Designing an antibody Fv against 4a-hydroxytetrahydrobiopterin dehydratase

Target, 4a-hydroxytetrahydrobiopterin dehydratase from Chlorarachniophyceae: MDSLKEKKCAACEGLVDALPMEEIQKFVPRVPEWELYEEEKVPKIRRRYRVKNFVEGVKFFNDICEIAESENHHPDLHLEGYQHVTVCIYTHSVRGLTENDFILAAKIDGLQPKLSKYHKSKQAQQTTK

Starting Fv, with heavy (HC) and light (LC) variable domains: VH: QVQLVESGAEVKKPGSSVKVSCKASGGSIDRLGISWVRQAPGRGLEWMGRFFPKSDLANYAQNFPGRVTITADKSTSTVYMELRSLTSDDTAVYYCARLRGVGELAVWGQGTMVTVSS VL: AIRMTQSPSTLSASVGDRVTITCRASQTISKFLAWYQQKPGKAPKLLIYDASNLKSGVPSRFSGSGSGTEFTLTISSLQPDDFATYYCQQGDYDPPYTFGQGTRLEIK

Co-folded model of the target and the binder:
């Protein structure tokens, strides 16, 4: 099985239809820090970060920008409350999720933004001691 | 642009099956969704099912319980719809259509008339 | 399954008239409604997706509106080519994708 982060996003417009929910559920475990959610009945994925500070959030966005431009597939980027970053991904032209959204998520997961020491990953939050 | 061409008209007896083909030209169907819709004479449109050739995944309408199977041959870019246990109520034009992303049907075949006569 | 109800079932009108066709969903479908035009002996054609977005090549006299459970298709000035049957379809992410029963638009 090829790693998602090593794949290249394909041109979507007119060439790819949205993934059925059954197929989305197969991709979600491959990007475990990303949350599947619905907005206005459109399935999307997002990941939240608590970065060290505002400067590090902006640097993180610049790193994401390089990936997004290289892949010609662009997320929504939110920086709020000084240090709270949310990255949201979906494929607008198909009103849902495609493989490209998960490829982009996996590539973004390869970045190492400087995080607050109070940051809690999704997987760490799910672990009980 | 992908164009869809369906197989010719068929006359069938009650209790038999029909298999309608839908051949795509001008592109691959691997990453596309195909739906089947039928229309009885003088009646409205009825969605039958949706098929994704790449994942071999089908979703069927509940009003055809166990009677519909949708398959594909990727080497010929052809999707098939088989309807079993035919009755006169199945007399209709059967359309294949390419999705516009999710469930809207952007490109339609010309339709295949299936007549079930007793 | 979501039921889609169109009104009226038949509409008589003259060239130049403004006409409106209504589609009601049995539960909310957000804005995910499509409109199709069908002429006798022909396959349907997609006119409008996502309630209000015109498909490329569709004349601007066609417009759509609505969200939730109530939707309309409007033709601002009827042309001879517009006499046909019109269908709405709910297009939620997950199937089934049910159609309204149709509205036949006839010349008066």

Numbering is sequential along each chain, and residues without an HC or LC label belong to the target. The site spans a loop from Gly14 to Pro20, the helical residues Met21 to Ile24, the stretch from Glu40 to Pro43, and a loop from Ser93 to Arg95. At the outset, the HC mainly faces the first loop and the helix, the LC covers Lys41 to Pro43, and both reach Arg95.

Every structure and binding outcome here is computed, and none is measured. Each design is made from the running best and compared with it, and its edits carry forward only if predicted binding improves.

1. Q: Suppose HC Arg31→Asn and LC Ser30→Asn are introduced together. What happens to binding? A: Predicted binding decreases. In CDR-H1, HC Asn31 keeps the arginine's packing on Val16 and its backbone hydrogen bond with Asp17. In CDR-L1, LC Ser30 rests against Lys41, whereas the asparagine only grazes Glu40 and Lys41. HC Gly101 also loses a hydrogen bond to Asp17. The looser contacts may explain the decline, but neither edit can be singled out.

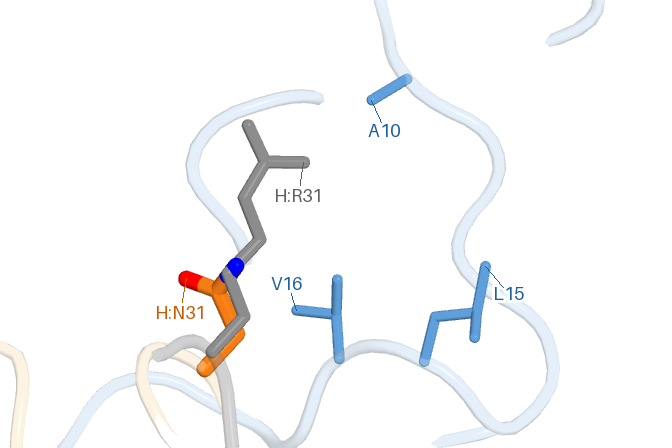
HC Arg31→Asn near target Ala10, Leu15 and Val16, with the old side chain gray, the new one orange and target residues blue. The close-ups each come from a single predicted structure, whose polar contacts are dashed; a bond that most other predictions lack is treated as absent in the text.

2. Q: After HC Gly33→Phe, does the Fv bind more or less avidly? A: More avidly, the prediction suggests. HC Gly33, in CDR-H1, offers only a backbone hydrogen bond to Asp17. Phenylalanine keeps it and lays a ring against Asp17 and Pro20, plausibly filling space that glycine leaves empty. Proline is a good partner for an aromatic face. HC Ser55 gains a hydrogen bond to Glu23, although HC Gly101 loses its bonds to Asp17 and Ala18, and HC Glu104 its salt bridge with Arg95. This design becomes the running best.

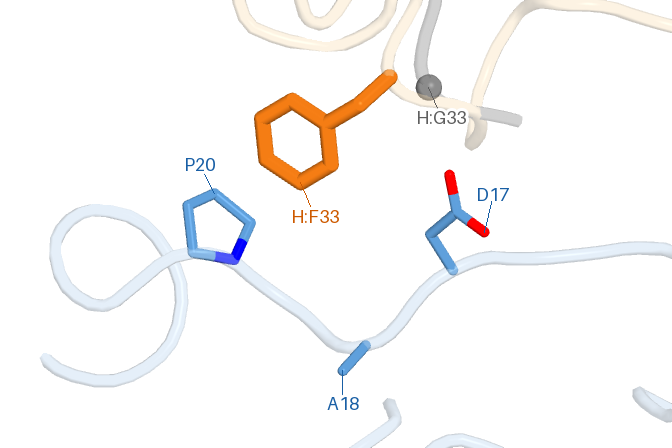
HC Gly33→Phe beside target Asp17, Ala18 and Pro20.

3. Q: Good or bad for binding: HC Arg31→Lys with HC Phe52→Pro? A: Very bad, by prediction. In the running best, HC Arg31 touches Val16 and Asp17 and forms a salt bridge with Glu99, while HC Phe52 in CDR-H2 lies against Pro20. The edited Fv cannot be placed reliably, so its contacts are unknown. Lysine preserves the charge, whereas proline removes an aromatic ring and constrains the backbone. That makes proline the likelier suspect, though the pair cannot prove it.

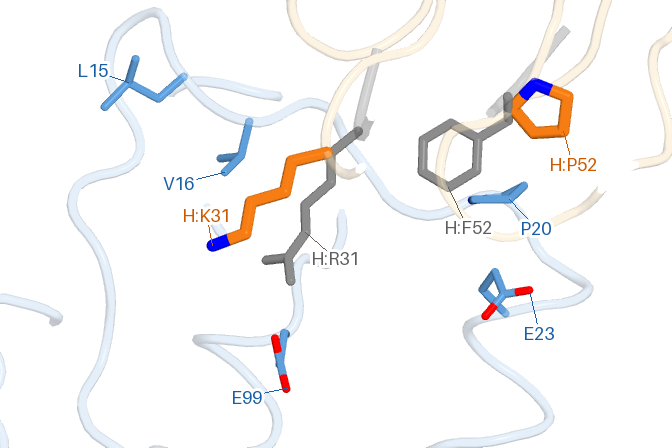
HC Arg31→Lys and HC Phe52→Pro, with target Leu15, Val16, Pro20, Glu23 and Glu99.

4. Q: What happens to binding if HC Leu32→Arg is introduced? A: Predicted binding decreases sharply. HC Leu32, in CDR-H1, makes a nonpolar contact with Val16. Arginine touches Val16 and Asp17, hydrogen-bonds to the Gly14 backbone and forms a salt bridge with Asp17. However, HC Arg98 already serves Gly14 and Asp17, and it now loses its own salt bridge. The two arginines probably compete for one carboxylate, crowding positive charge into a small space.

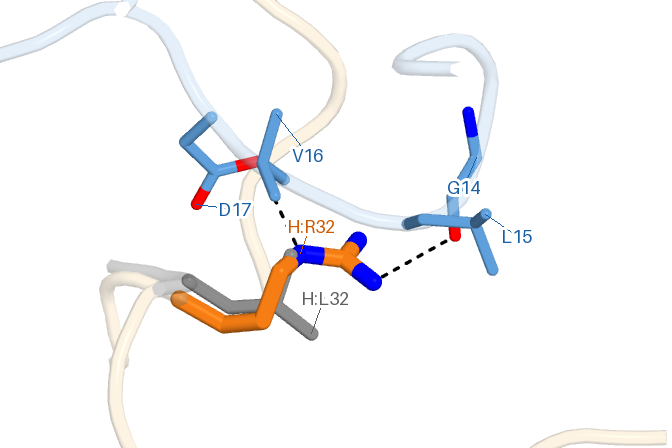
HC Leu32→Arg near target Gly14, Leu15, Val16 and Asp17.

5. Q: With HC Arg31→Asn alone, is binding more or less avid? A: Less avid, according to the model. The Val16 packing and the backbone bond with Asp17 survive, but the short, neutral asparagine cannot keep the salt bridge with Glu99. LC Phe32 also slips off Val42. Arginine's reach and charge seem useful here. This edit may have contributed to the decline in design 1 as well, although the starting Fv has no Glu99 bridge to lose.

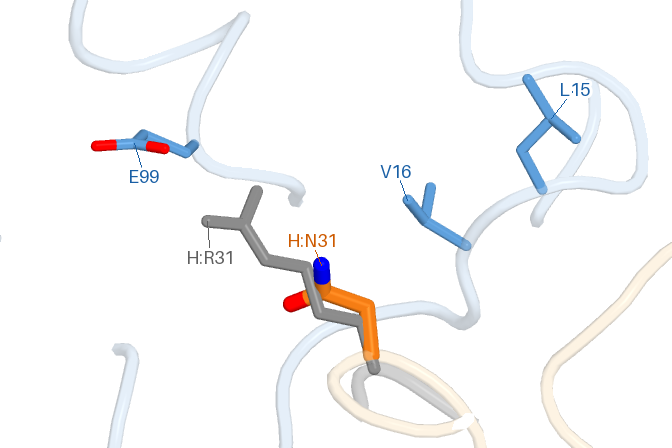
HC Arg31→Asn with target Leu15, Val16 and Glu99.

6. Q: Are HC Arg98→Lys and LC Phe32→Ile together good or bad for binding? A: Bad, in the prediction. HC Arg98, in CDR-H3, bonds to both the Gly14 backbone and the Asp17 carboxylate. Lysine has the same charge but lacks the broad guanidinium group, and it hardly reaches either. In CDR-L1, LC Phe32 covers Lys41, Val42 and Arg95, while isoleucine retains only Arg95. New contacts from HC Leu32 and HC Gly101 to Asp17, and from HC Arg100 to Arg95, apparently fail to compensate. Either edit could be responsible.

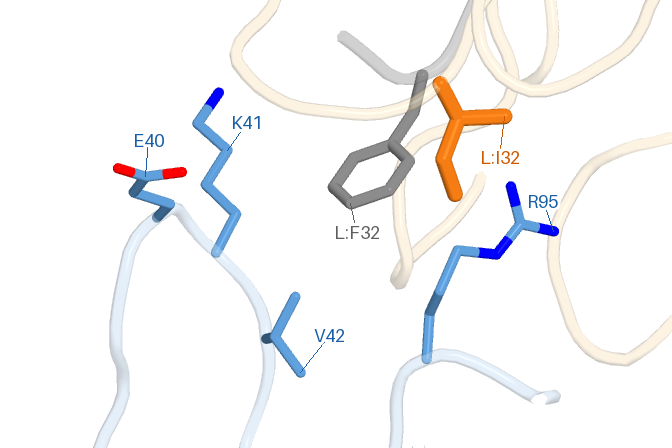
LC Phe32→Ile among target Glu40, Lys41, Val42 and Arg95.

7. Q: Suppose HC Phe52→Tyr and LC Phe32→Trp are introduced. How does binding respond? A: Predicted binding increases. HC Tyr52 sits on Pro20 just as phenylalanine does. LC Trp32 gives up the Lys41 contact, keeps Val42 and Arg95, and adds a hydrogen bond to the Glu40 backbone. An indole offers both a broad face and an NH donor, which suits a patch with an arginine and an available backbone carbonyl. The visible change is at the tryptophan, but the credit belongs to the pair. Both edits join HC Phe33 in the running best.

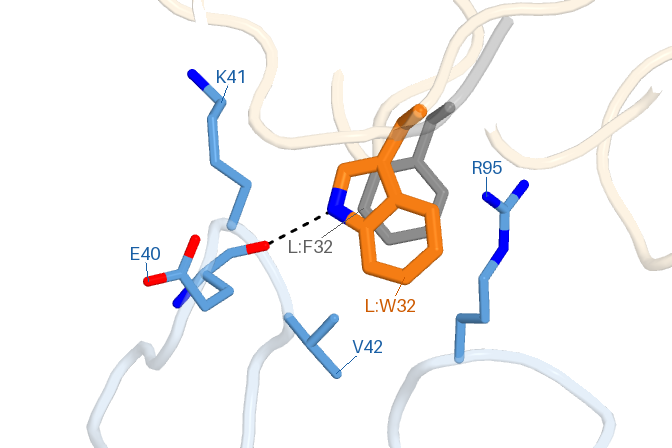
LC Phe32→Trp among target Glu40, Lys41, Val42 and Arg95.

8. Q: After HC Arg100→Ala, does the Fv bind more or less avidly? A: Less avidly, as modelled. This CDR-H3 arginine lies close to the like-charged Arg95, but it also hydrogen-bonds to the Val94 backbone. Alanine makes no lasting contact with the target. HC Gly101 gains a bond to Arg95, and LC Tyr93 in CDR-L3 picks up Ala18 while losing its bond to the Met21 backbone. The lost hydrogen bonds seem to outweigh any relief from repulsion.

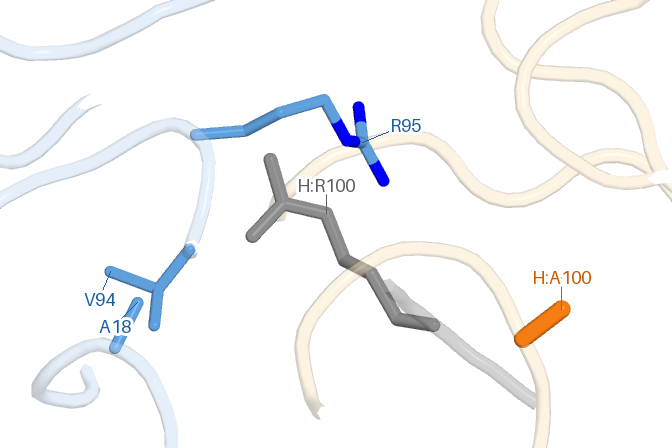
HC Arg100→Ala with target Ala18, Val94 and Arg95.

9. Q: Good or bad for binding: HC Leu57→Ile? A: Neither, as predicted binding is about the same. Both side chains pack against Pro20 and Glu22 from CDR-H2. They match in size and hydrophobicity, and this spot appears indifferent to where the branch falls. The running best keeps leucine.

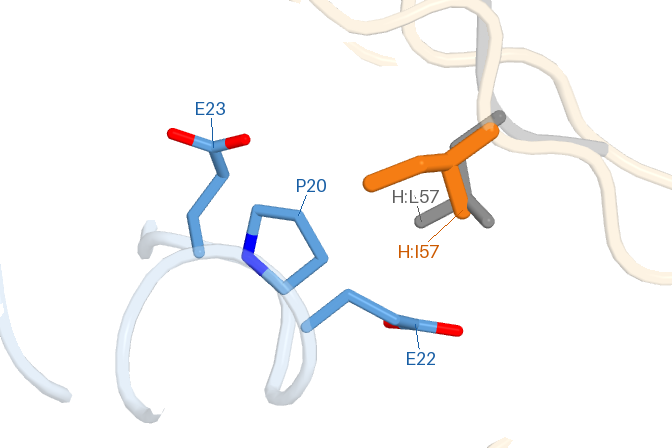
HC Leu57→Ile beside target Pro20, Glu22 and Glu23.

10. Q: What happens to binding if LC Ile29→Glu is introduced? A: Predicted binding decreases. Either residue only brushes Lys41, so direct contacts do not explain the result. Elsewhere, LC Trp32 loses its bond to Glu40 and LC Gly91 its bond to Arg95, while LC Tyr93 gains Ala18 and Ile24, and HC Arg100 moves away from Arg95. A hydrophobic residue at this position commonly anchors CDR-L1, so a charge may unsettle the loop and its neighbours.

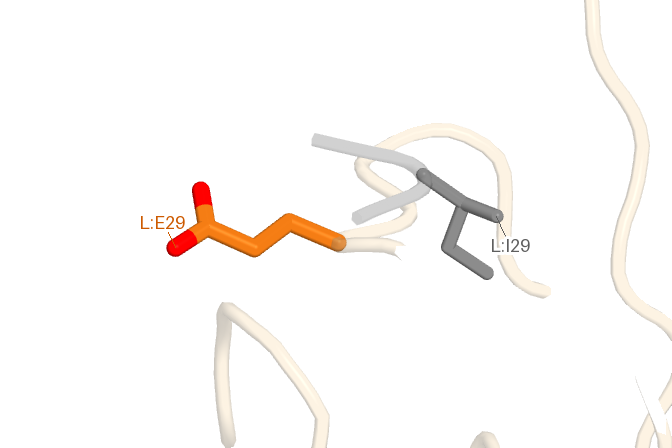
LC Ile29→Glu, with the old binder laid onto the new pose and no target residue close enough to draw.

11. Q: With LC Ser30→Thr, is binding more or less avid? A: Far less avid, the model suggests. In the running best, LC Ser30 hydrogen-bonds to Glu40, whereas threonine merely rests against it. LC Tyr93 loses its bond to Met21, and HC Arg100 again shifts away from Arg95. The added methyl may turn the hydroxyl out of position, though these changes hardly account for so large a drop. The bulkier asparagine in design 1 also appears in a design predicted to bind less well.

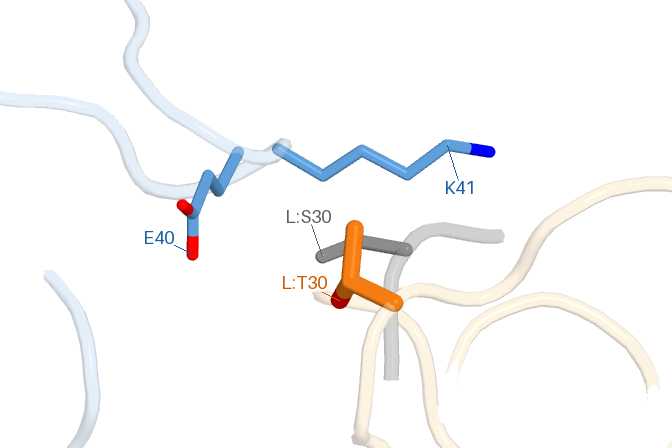
LC Ser30→Thr beside target Glu40 and Lys41.

12. Q: Is HC Phe33→Pro good or bad for binding? A: It is predicted to be very bad. The packing on Asp17 and Pro20 and the backbone bond to Asp17 give way to faint contact with Asp17 and Ala18. Proline has neither a backbone NH nor an aromatic ring, so it probably forfeits both roles at once. HC Tyr52 takes over packing on Glu23 from HC Ser55, and LC Tyr93 trades its Met21 bond for packing on Leu19 and Ile24.

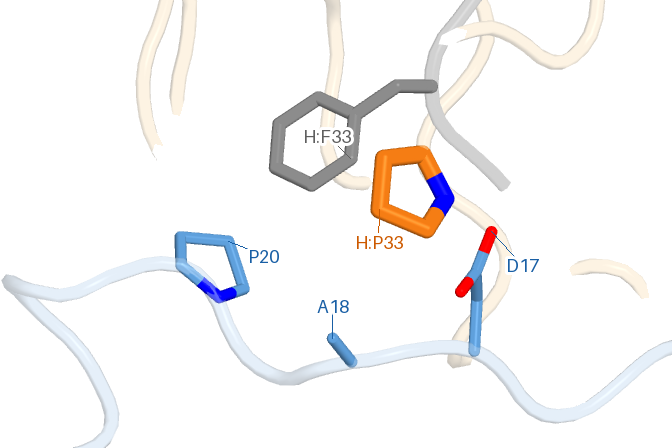
HC Phe33→Pro beside target Asp17, Ala18 and Pro20.

13. Q: Suppose HC Ser55→Arg and LC Ser30→Glu are introduced together. What happens to binding? A: Predicted binding decreases sharply. Each serine hydrogen-bonds to a glutamate, HC Ser55 to Glu23 from CDR-H2 and LC Ser30 to Glu40. The variant has no dependable placement, so any explanation is tentative. LC Glu30 would face a like charge, and HC Arg55, though complementary to Glu23, may be too long for the space. Their effects cannot be separated.

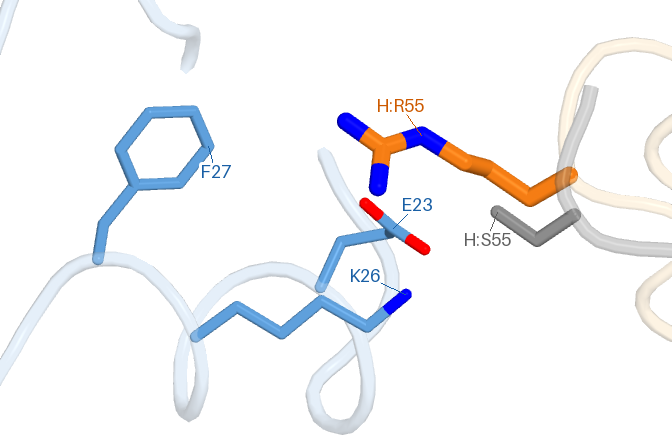
HC Ser55→Arg with target Glu23, Lys26 and Phe27, the variant laid onto the earlier design's pose.

14. Q: After HC Phe33→Trp, does the Fv bind more or less avidly? A: Less avidly, by prediction. Tryptophan keeps the backbone bond to Asp17 and the Pro20 contact, and it adds a hydrogen bond to the Ala18 backbone. However, it no longer packs on Asp17, and LC Tyr93 exchanges its Met21 bond for contact with Ala18. Taken with glycine and proline, this suggests a space that rewards an aromatic ring but fits phenyl better than indole.

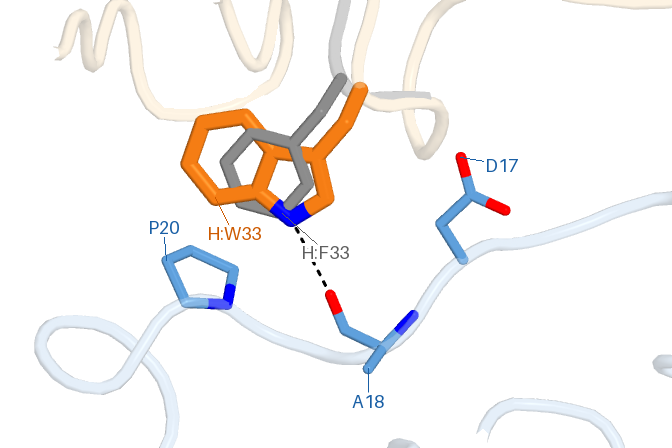
HC Phe33→Trp beside target Asp17, Ala18 and Pro20.

The overall best is design 7, which carries HC Gly33→Phe, HC Phe52→Tyr and LC Phe32→Trp. It is predicted to bind far better than the starting Fv, with moderate confidence in the modelled interface.

Final sequence: VH: QVQLVESGAEVKKPGSSVKVSCKASGGSIDRLFISWVRQAPGRGLEWMGRFYPKSDLANYAQNFPGRVTITADKSTSTVYMELRSLTSDDTAVYYCARLRGVGELAVWGQGTMVTVSS VL: AIRMTQSPSTLSASVGDRVTITCRASQTISKWLAWYQQKPGKAPKLLIYDASNLKSGVPSRFSGSGSGTEFTLTISSLQPDDFATYYCQQGDYDPPYTFGQGTRLEIK

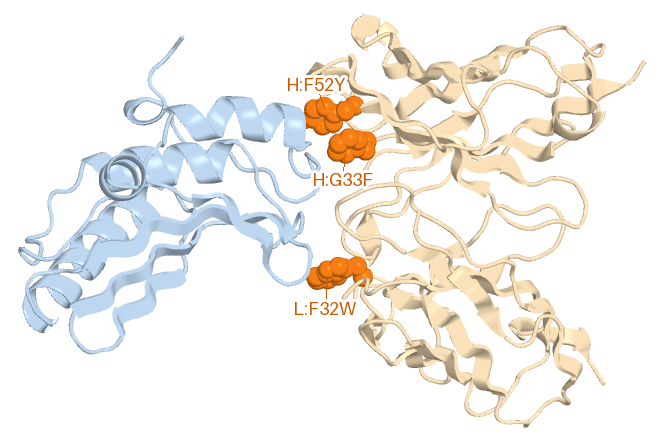
The whole final complex, with the target pale blue, the binder pale orange and side chains that differ from the start as orange spheres.

What does this target want from a binder? Along the Gly14 to Pro20 loop, the predictions favor phenylalanine at HC position 33, with its backbone bonded to Asp17 and its ring on Pro20. They also favor HC Arg31 and HC Leu32 against Val16, with HC Arg98 holding Gly14 and Asp17. Around Pro20 and the helix, the favored design has aromatic HC Tyr52, a small hydroxyl from HC Ser55, and leucine or isoleucine at HC position 57.

On the other side, the predictions favor LC Ser30 and LC Trp32 at Glu40, supported by hydrophobic LC Ile29, and HC Arg100 bonded to Val94. The tryptophan and HC Tyr52 are supported only as a pair. The untested LC Asp50 and LC Asp92 form salt bridges with Arg95 and Lys41. LC Tyr93 bonds to the Leu19 and Met21 backbones, and loss of the Met21 bond repeatedly accompanies weaker predicted binding.

The predictions argue against proline or tryptophan at HC position 33, a second arginine competing for Asp17, trimming HC Arg31 or HC Arg100, an acid at LC position 29, and even one extra methyl at LC position 30.